Target, the PDZ domain of glutamate receptor-interacting protein 2 from Xenopus laevis: TIEITLCKEGNSFGFVMRGGAHEDWHKSRALVVTYVRPGGPADREGTLKVGDRLLCVDGISLHNITHTDALSILRQCSQEGVFQIEYDV
Binder, a nanobody, as it stands at the outset: EVQLVESGGGLVQPGGSLRLSCAASGGSLSDNSVGWFRQAPGKEREFVAAINARNGKAAYADSVKGRFTISADNSKNTAYLQMNSLKPEDTAVYYCAKDRDYDWDDWGQGTLVTVSS

Residues are numbered sequentially along each chain, so the nanobody numbers aren't Kabat or IMGT. Every structure and every verdict below comes from computation; nothing here has been measured on a bench.

The site mixes three kinds of surface. The target's loop from Asp58 to Ile65 offers exposed backbone, plus the side chains of Asp58, Ser61 and His63. Next to it is a greasy patch made by Leu55, Cys56, Ile65 and Ile73. Around the helix sit polar and charged residues: Asp69, Ser72, Arg75 and Gln76.

In the starting model, the binder's CDR3 covers the loop: Asp99 and Trp104 lie against target Ser61, Asp103 and Trp104 engage His63, and Tyr102 reaches Leu55 and Cys56. From CDR2, Lys57 forms a salt bridge with target Asp58, Asn52 hydrogen-bonds to that residue's backbone, and Ala59 rests on Ile73. The binder's framework helps too: Phe47 sits on Ile65, Asp69 and Ile73, while Asp62 pairs with Arg75.

The first candidate has serine in place of Ala58, threonine in place of Asp99 and tyrosine in place of Trp104. It would seem that this trio leaves predicted affinity for the target higher, so all three substitutions join the working design. Trp104 had contacted target Ser61 and His63; Tyr104 keeps only Ser61, and Thr99 touches that residue more lightly than Asp99 did. In exchange, the binder's Ser33 and Asn55 gain hydrogen bonds to the backbones of target Ser61 and Asp58, and Asn52 moves its bond from Asp58 to Gly59. Better use of the loop's backbone may explain the gain, but the three can't be separated.

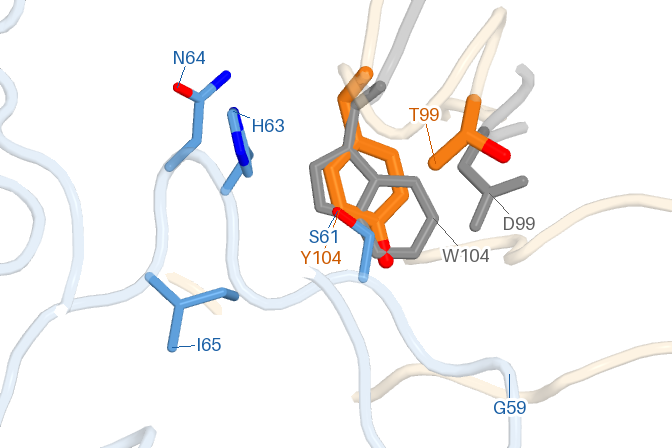
Tyrosine in place of Trp104 and threonine in place of Asp99, with old side chains in gray, new ones in orange and target residues, including Ser61 and His63, in blue. Each close-up shows one of several predicted models, with close polar atoms joined by dashes; the text counts only contacts that most of the models share.

Next come proline in place of Ile51, tyrosine in place of Ala59 and glutamate in place of Tyr104. Predicted affinity for the target after these substitutions: greatly reduced. The model no longer settles on a trustworthy binding pose, and the working design stands. Ile51 had no steady contact with the target, Ala59 lay on target Ile73, and Tyr104 lay on Ser61. Glutamate gives up the aromatic ring at 104, a likely handicap, though any of the three could be at fault.

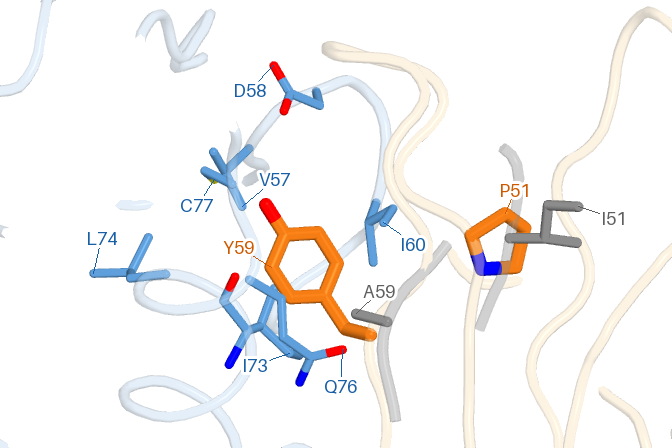
Tyrosine in place of Ala59 and proline in place of Ile51, laid onto the earlier design's pose, near target Ile60, Ile73 and Gln76.

Scored: proline in place of Asn52, threonine in place of Ser58, aspartate in place of Tyr102 and phenylalanine in place of Tyr104. Verdict: a large predicted loss, and the working design is kept. Before the change, Asn52 bonds to the backbone of target Gly59, Ser58 grazes Ile60 and Gln76, Tyr102 covers Thr1, Leu55 and Cys56, and Tyr104 meets Ser61. With all four altered, the complex can't be placed reliably. Proline's side chain can't make the hydrogen bond Asn52 made, which may contribute, but the blame is shared among four.

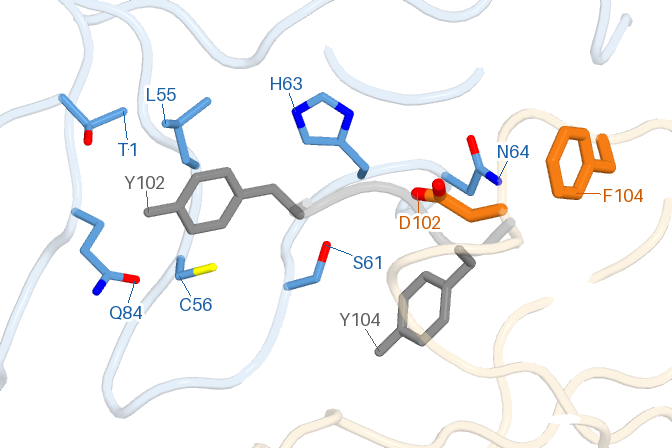
Aspartate in place of Tyr102 and phenylalanine in place of Tyr104, laid onto the earlier design's pose, near target Leu55, Cys56, Ser61 and His63.

The following candidate carries a single substitution in CDR1. Incorporating alanine in place of Ser33 will, on the model's reckoning, reduce affinity sharply, so serine stays. Ser33 sits against target Ile60 and Ser61 and hydrogen-bonds to the backbone of Ser61. Alanine has no hydroxyl to make that bond, and here the predicted pose falls apart. One lost hydrogen bond is a thin explanation for so big a drop, so treat it as partial.

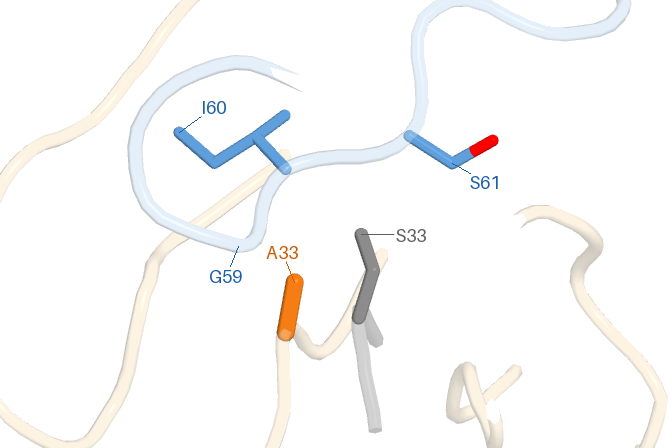
Alanine in place of Ser33, near target Gly59, Ile60 and Ser61.

Three more CDR1 positions change together: isoleucine in place of Leu29, asparagine in place of Asp31 and serine in place of Asn32. It would seem that this set leaves predicted affinity for the target about where it was, and it isn't carried forward. None of the three residues steadily contacts the target, before or after. The only shift is at the binder's Asn52, whose hydrogen bond goes from the backbone of target Gly59 back to that of Asp58. Little contact changed, which fits the flat result.

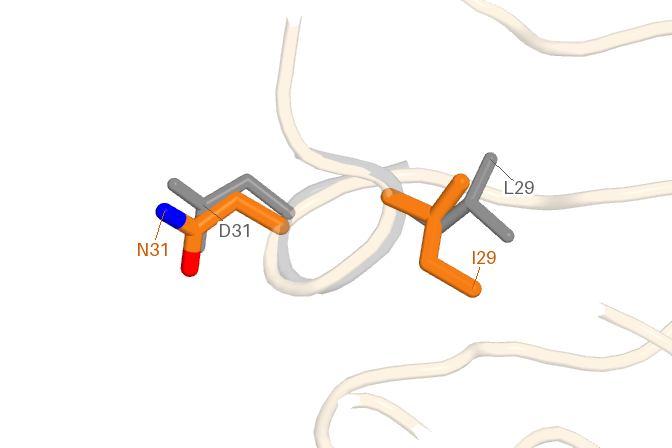
Isoleucine in place of Leu29 and asparagine in place of Asp31, with no target residue close enough to be drawn.

The next candidate combines phenylalanine in place of Lys57, proline in place of Ser58, leucine in place of Tyr102 and glutamate in place of Asp103. Predicted affinity for the target after these substitutions: heavily reduced. The working design stays as it is. Lys57 had paired with target Asp58, Tyr102 had covered Thr1, Leu55 and Cys56, and Asp103 had hydrogen-bonded to His63. No dependable pose survives. Phenylalanine has no charge to offer Asp58, a plausible part of the loss, though the group hides each member's share.

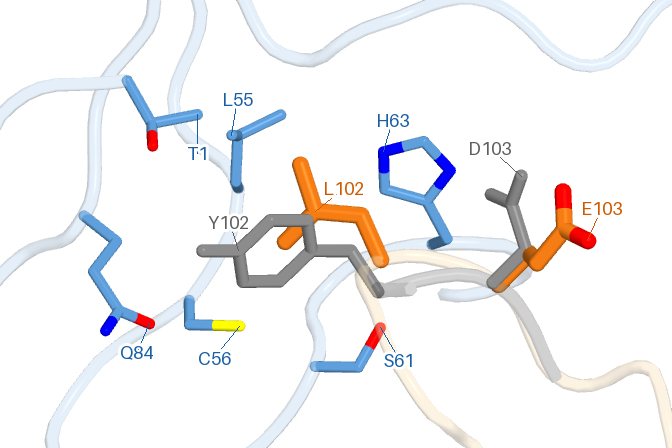
Leucine in place of Tyr102 and glutamate in place of Asp103, laid onto the earlier design's pose, near target Leu55, Cys56, Ser61 and His63.

Scored: arginine in place of Asp103, alone. Verdict: a predicted gain, and Arg103 enters the working design. Asp103 both hydrogen-bonded to target His63 and lay against it; Arg103 keeps the contact without that bond. Neighbouring Tyr104 now makes a backbone hydrogen bond to His63, while Tyr102 loses touch with Thr1 and Cys56. With contacts both won and lost, the tally doesn't really explain the improvement, but the substitution acted alone, so the credit is its own.

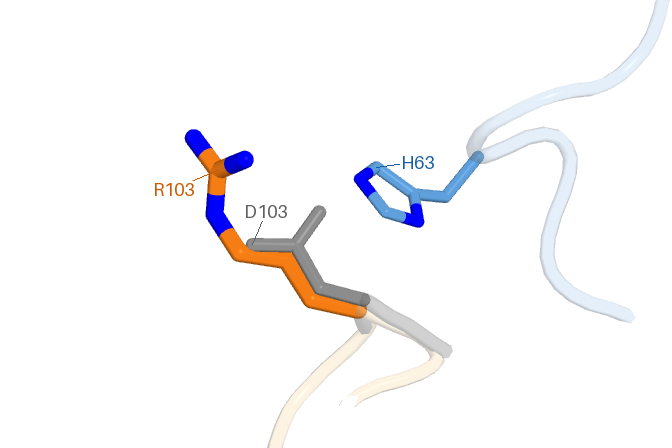
Arginine in place of Asp103, beside target His63.

Then a group of four: glutamate in place of Asn52, lysine in place of Asn55, leucine in place of Arg103 and asparagine in place of Tyr104. Incorporating them will, by prediction, reduce affinity severely, and none is retained. Asn52 and Asn55 had been hydrogen-bonding to the backbones of target Gly59 and Asp58, Arg103 had covered His63, and Tyr104 had touched Ser61 and His63. The model can't hold the complex together with confidence. Glutamate at 52 brings negative charge close to target Asp58, which probably doesn't help, but nothing isolates it.

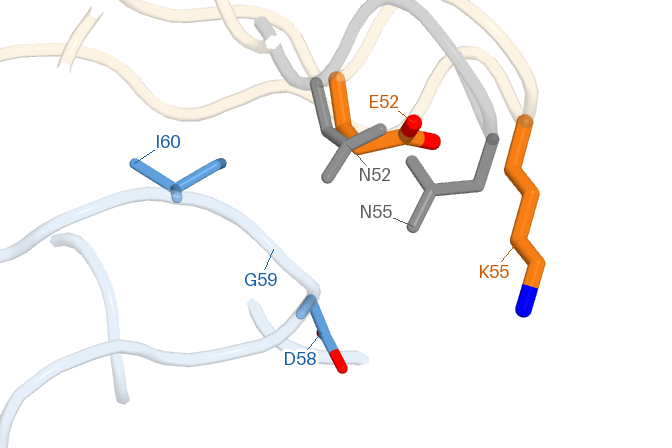
Glutamate in place of Asn52 and lysine in place of Asn55, near target Asp58, Gly59 and Ile60.

Another four follow: histidine in place of Ser33, glutamine in place of Lys57, asparagine in place of Arg103 and histidine in place of Tyr104. It would seem that this combination leaves predicted affinity for the target far lower, so the working design doesn't move. It disturbs Ser33's bond to the backbone of target Ser61, Lys57's salt bridge with Asp58, and the cover that Arg103 and Tyr104 give His63. Again no credible pose emerges. Glutamine is polar but uncharged, so it can't replace the salt bridge; that may be one cause among several.

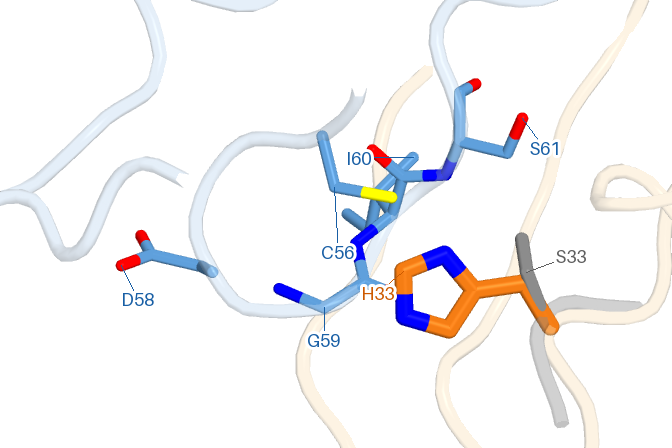
Histidine in place of Ser33, laid onto the earlier design's pose, near target Gly59, Ile60 and Ser61.

This candidate has isoleucine in place of Leu29, alanine in place of Ser33, aspartate in place of Asn55 and threonine in place of Tyr102. Predicted affinity for the target after these substitutions: improved. All four are carried forward. Ala33 only grazes target Gly59, Ile60 and Ser61, and Asp55 loses its predecessor's bond to the backbone of Asp58. Thr102, though smaller than tyrosine, contacts both Leu55 and Cys56 and keeps the backbone bond to Ser61. Tyr104 adds a side-chain hydrogen bond to the backbone of Ser61, which may help outweigh the losses. Alanine at 33 looked ruinous alone, yet is accepted in this company; the contacts don't say why.

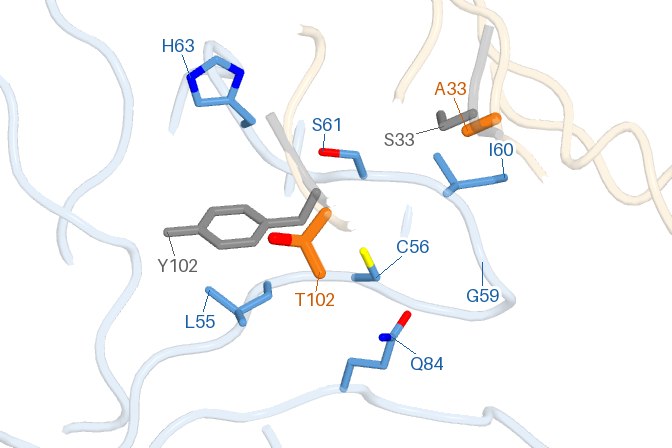
Threonine in place of Tyr102 and alanine in place of Ser33, near target Leu55, Cys56, Gly59, Ile60 and Ser61.

Scored: threonine in place of Ser58, asparagine in place of Thr102 and leucine in place of Tyr104. Verdict: a large predicted loss, leaving the working design untouched. Ser58 makes only glancing contact with target Ile60 and Gln76, but Thr102 touches Leu55 and Cys56, and Tyr104 bonds to Ser61 and His63 while lying against both. The pose becomes unreliable. Leucine has no hydroxyl with which to keep Tyr104's side-chain bond, a reasonable suspect in a group of three.

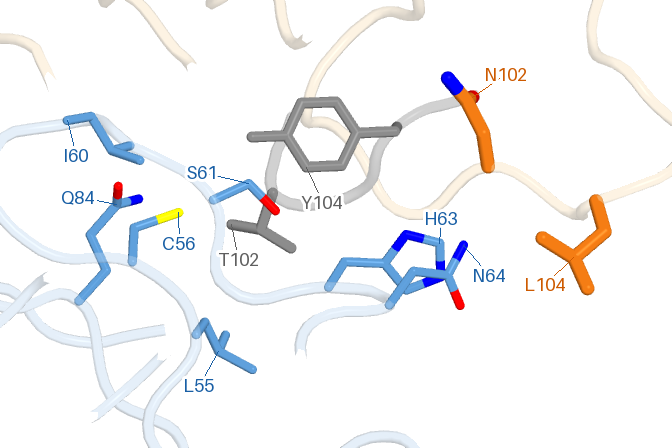
Asparagine in place of Thr102 and leucine in place of Tyr104, laid onto the earlier design's pose, near target Leu55, Cys56, Ser61 and His63.

Position 104 is now tested by itself, with arginine in place of Tyr104. Incorporating it will, the model predicts, reduce affinity drastically, so tyrosine remains. The binder shifts on the target: Arg104 lies on Trp25 and hydrogen-bonds to Ser28 and to the backbone of His22, far from its predecessor's partners Ser61 and His63. Thr102 loses Leu55, Cys56 and its backbone bond to Ser61. Arginine is long, charged and not aromatic, so it is probably a poor stand-in for tyrosine in the original spot.

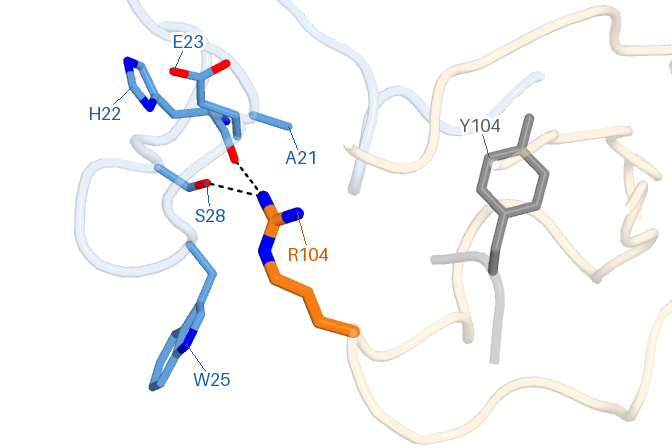
Arginine in place of Tyr104, with the old binder laid onto the new pose, near target His22, Trp25 and Ser28.

Next, CDR2 gets leucine in place of Ala59, alone. It would seem that this substitution leaves predicted affinity for the target lower, a plain step down rather than a collapse, and alanine is kept. Ala59 rests on target Ile73; Leu59 reaches Ile73, Ile60 and Gln76. More contact with a weaker prediction is a useful warning: the extra bulk may cost more than those contacts return, though the contact list doesn't show how.

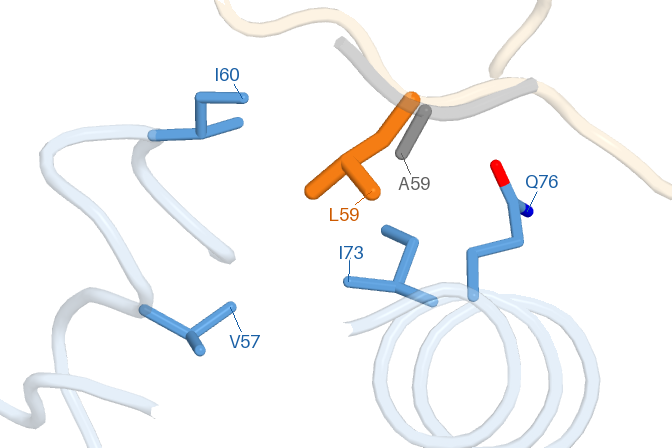
Leucine in place of Ala59, near target Ile60, Ile73 and Gln76.

The candidate after that has isoleucine in place of Val34, tyrosine in place of Thr102, aspartate in place of Arg103 and tryptophan in place of Tyr104. Predicted affinity for the target after these substitutions: very much reduced. The working design holds. The three CDR3 changes restore the starting residues, giving up Thr102's present contacts with target Leu55 and Cys56, Arg103's hydrogen bond to His63 and Tyr104's bonds to Ser61 and His63. No convincing pose results. Since the starting design held its pose with those same three residues, their fit seems to depend on what surrounds them.

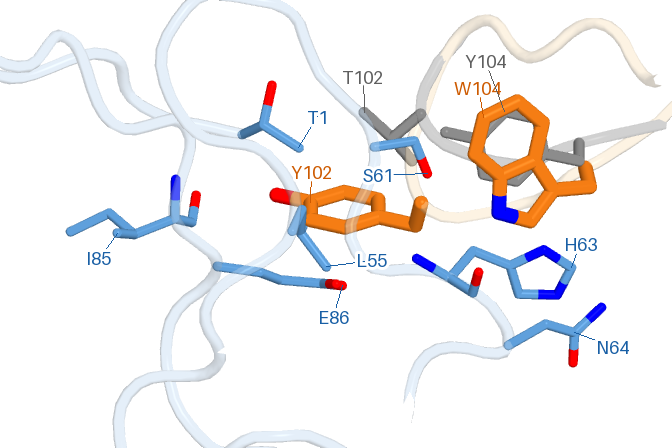
Tyrosine in place of Thr102 and tryptophan in place of Tyr104, laid onto the earlier design's pose, near target Leu55, Ser61 and His63.

Scored: methionine in place of Tyr104, alone. Verdict: a large predicted loss, so tyrosine stays again. Met104 merely grazes target Asn64, whereas Tyr104 held both Ser61 and His63. Thr99 picks up a hydrogen bond to the backbone of Ser61 and Asp101 a backbone bond to Asn64, but Thr102 comes away from Leu55 and Cys56, and Asn52 from Gly59. Methionine has neither ring nor hydroxyl, which likely matters here.

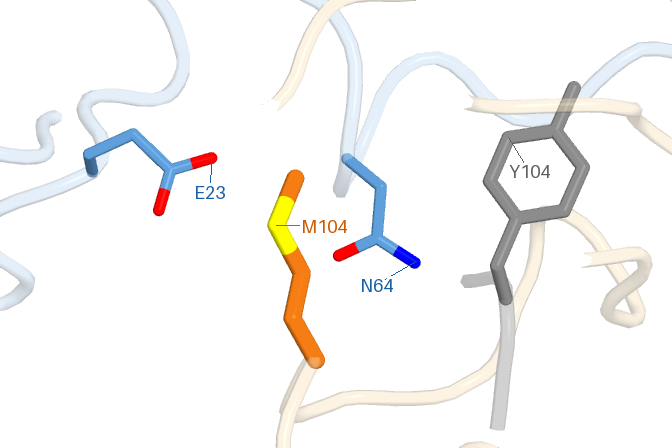
Methionine in place of Tyr104, with the old binder laid onto the new pose, near target Glu23 and Asn64.

Four substitutions arrive together: threonine in place of Ala33, threonine in place of Asn52, glutamine in place of Ala59 and asparagine in place of Tyr104. Incorporating them will, by prediction, reduce affinity profoundly, and the working design is unchanged. They replace Asn52's bond to the backbone of target Asp58, Ala59's contact with Ile73 and Tyr104's hold on Ser61 and His63. The complex loses any dependable arrangement. Asparagine is polar but has no aromatic ring, a possible weakness at 104, with three other changes clouding the picture.

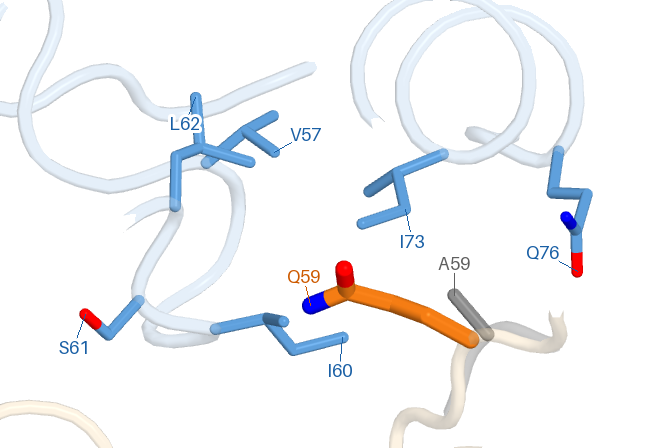
Glutamine in place of Ala59, laid onto the earlier design's pose, near target Ile60, Ile73 and Gln76.

Another quartet: arginine in place of Ala33, asparagine in place of Lys57, glycine in place of Ser58 and leucine in place of Tyr104. It would seem that this set leaves predicted affinity for the target far lower, and nothing is adopted. Ala33 and Ser58 make only light contacts, but Lys57 pairs with target Asp58, and Tyr104 serves Ser61 and His63. The modelled pose can't be trusted afterwards. Asparagine lacks the positive charge for the salt bridge, which may be part of the trouble.

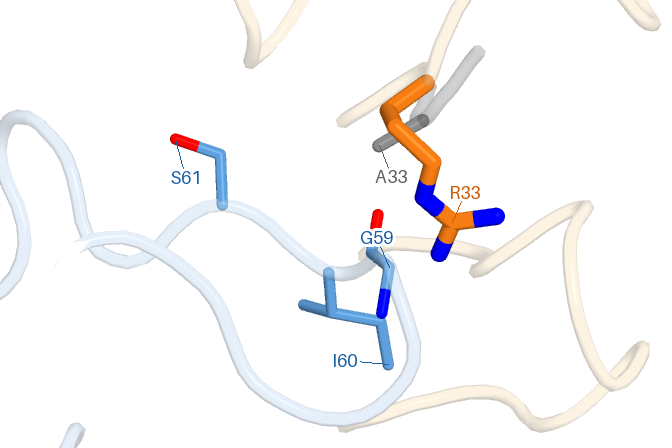
Arginine in place of Ala33, laid onto the earlier design's pose, near target Gly59, Ile60 and Ser61.

Now glutamate in place of Ser58, serine in place of Thr102, asparagine in place of Arg103 and tryptophan in place of Tyr104. Predicted affinity for the target after these substitutions: greatly reduced. The working design carries on. This time the interface remains readable. Ser102 keeps the backbone bond to target Ser61 but loses Leu55 and Cys56; Asn103 touches His63 without Arg103's hydrogen bond; Trp104 still bonds to the backbone of Ser61 but loses its hold on His63. Serine is smaller than threonine, which fits the lost cover over Leu55 and Cys56, though no one change can be singled out.

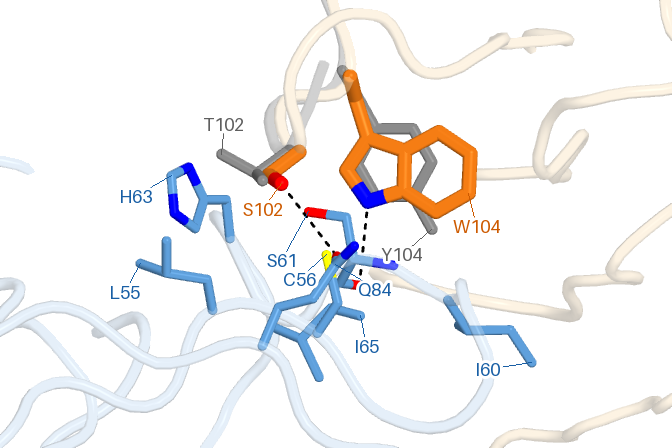
Serine in place of Thr102 and tryptophan in place of Tyr104, near target Leu55, Cys56, Ser61 and His63.

Back to position 59, with serine in place of Ala59 and nothing else. Scored, its verdict is a large predicted loss, and alanine keeps its place. Ala59 lies against target Ile73. Serine is nearly as small but polar, a poorer match for a greasy isoleucine, and the model can no longer place the binder with confidence. That mismatch seems modest beside the size of the fall, so the explanation is incomplete.

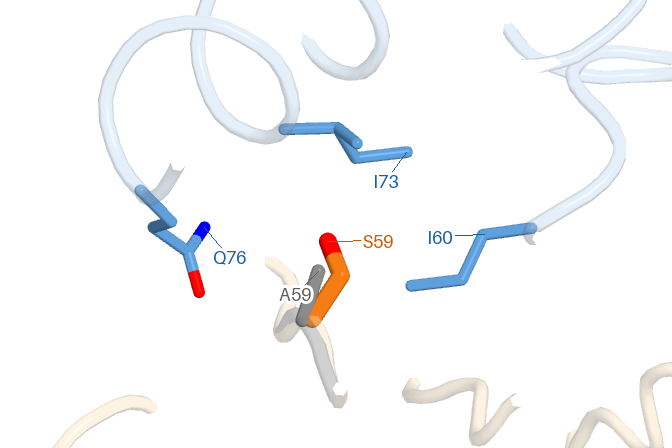
Serine in place of Ala59, laid onto the earlier design's pose, near target Ile60, Ile73 and Gln76.

The overall best is therefore the working design reached with Ile29, Ala33, Asp55 and Thr102, which also carries Ser58, Thr99, Arg103 and Tyr104 from earlier. It is predicted to bind far better than the starting design, with a confidently modelled interface.

Final binder sequence: EVQLVESGGGLVQPGGSLRLSCAASGGSISDNAVGWFRQAPGKEREFVAAINARDGKSAYADSVKGRFTISADNSKNTAYLQMNSLKPEDTAVYYCAKTRDTRYDDWGQGTLVTVSS

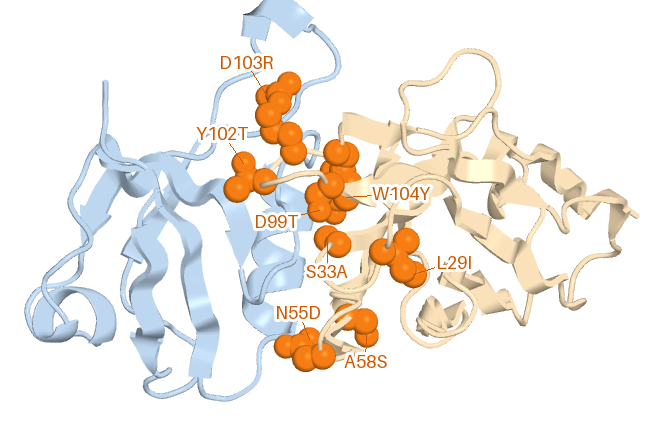
The whole final complex, with the target in pale blue, the binder in pale orange and the side chains that differ from the start as orange spheres.

So what does this target want from a binder? The predictions favor tyrosine at binder position 104, where a ring and a hydroxyl together serve target Ser61 and His63. Arginine and methionine each fail there alone. Tryptophan worked in the starting design but did not rescue later groups, and the other replacements were only tried in company.

At 103, arginine beside His63 is favored over aspartate, on the strength of a clean single test. At 102, threonine suits Leu55 and Cys56 while its backbone bonds to Ser61; tyrosine also served in earlier working designs, so the preference is tentative.

In CDR2, keep position 59 small and nonpolar against Ile73: leucine is predicted to be worse and serine much worse. Keep lysine at 57 for Asp58, and asparagine at 52 for the loop's backbone. Every group that replaced either one fared badly, but neither was tested alone. Position 33 depends on context, since alanine failed in one background and was accepted in another.

The framework contacts, Phe47 on the greasy patch and Asp62 with Arg75, were never varied, so leaving them alone is the cautious choice. What to avoid, on these predictions, is extra bulk or polarity at 59, loss of the aromatic ring at 104, and the assumption that more contacts mean a better binder.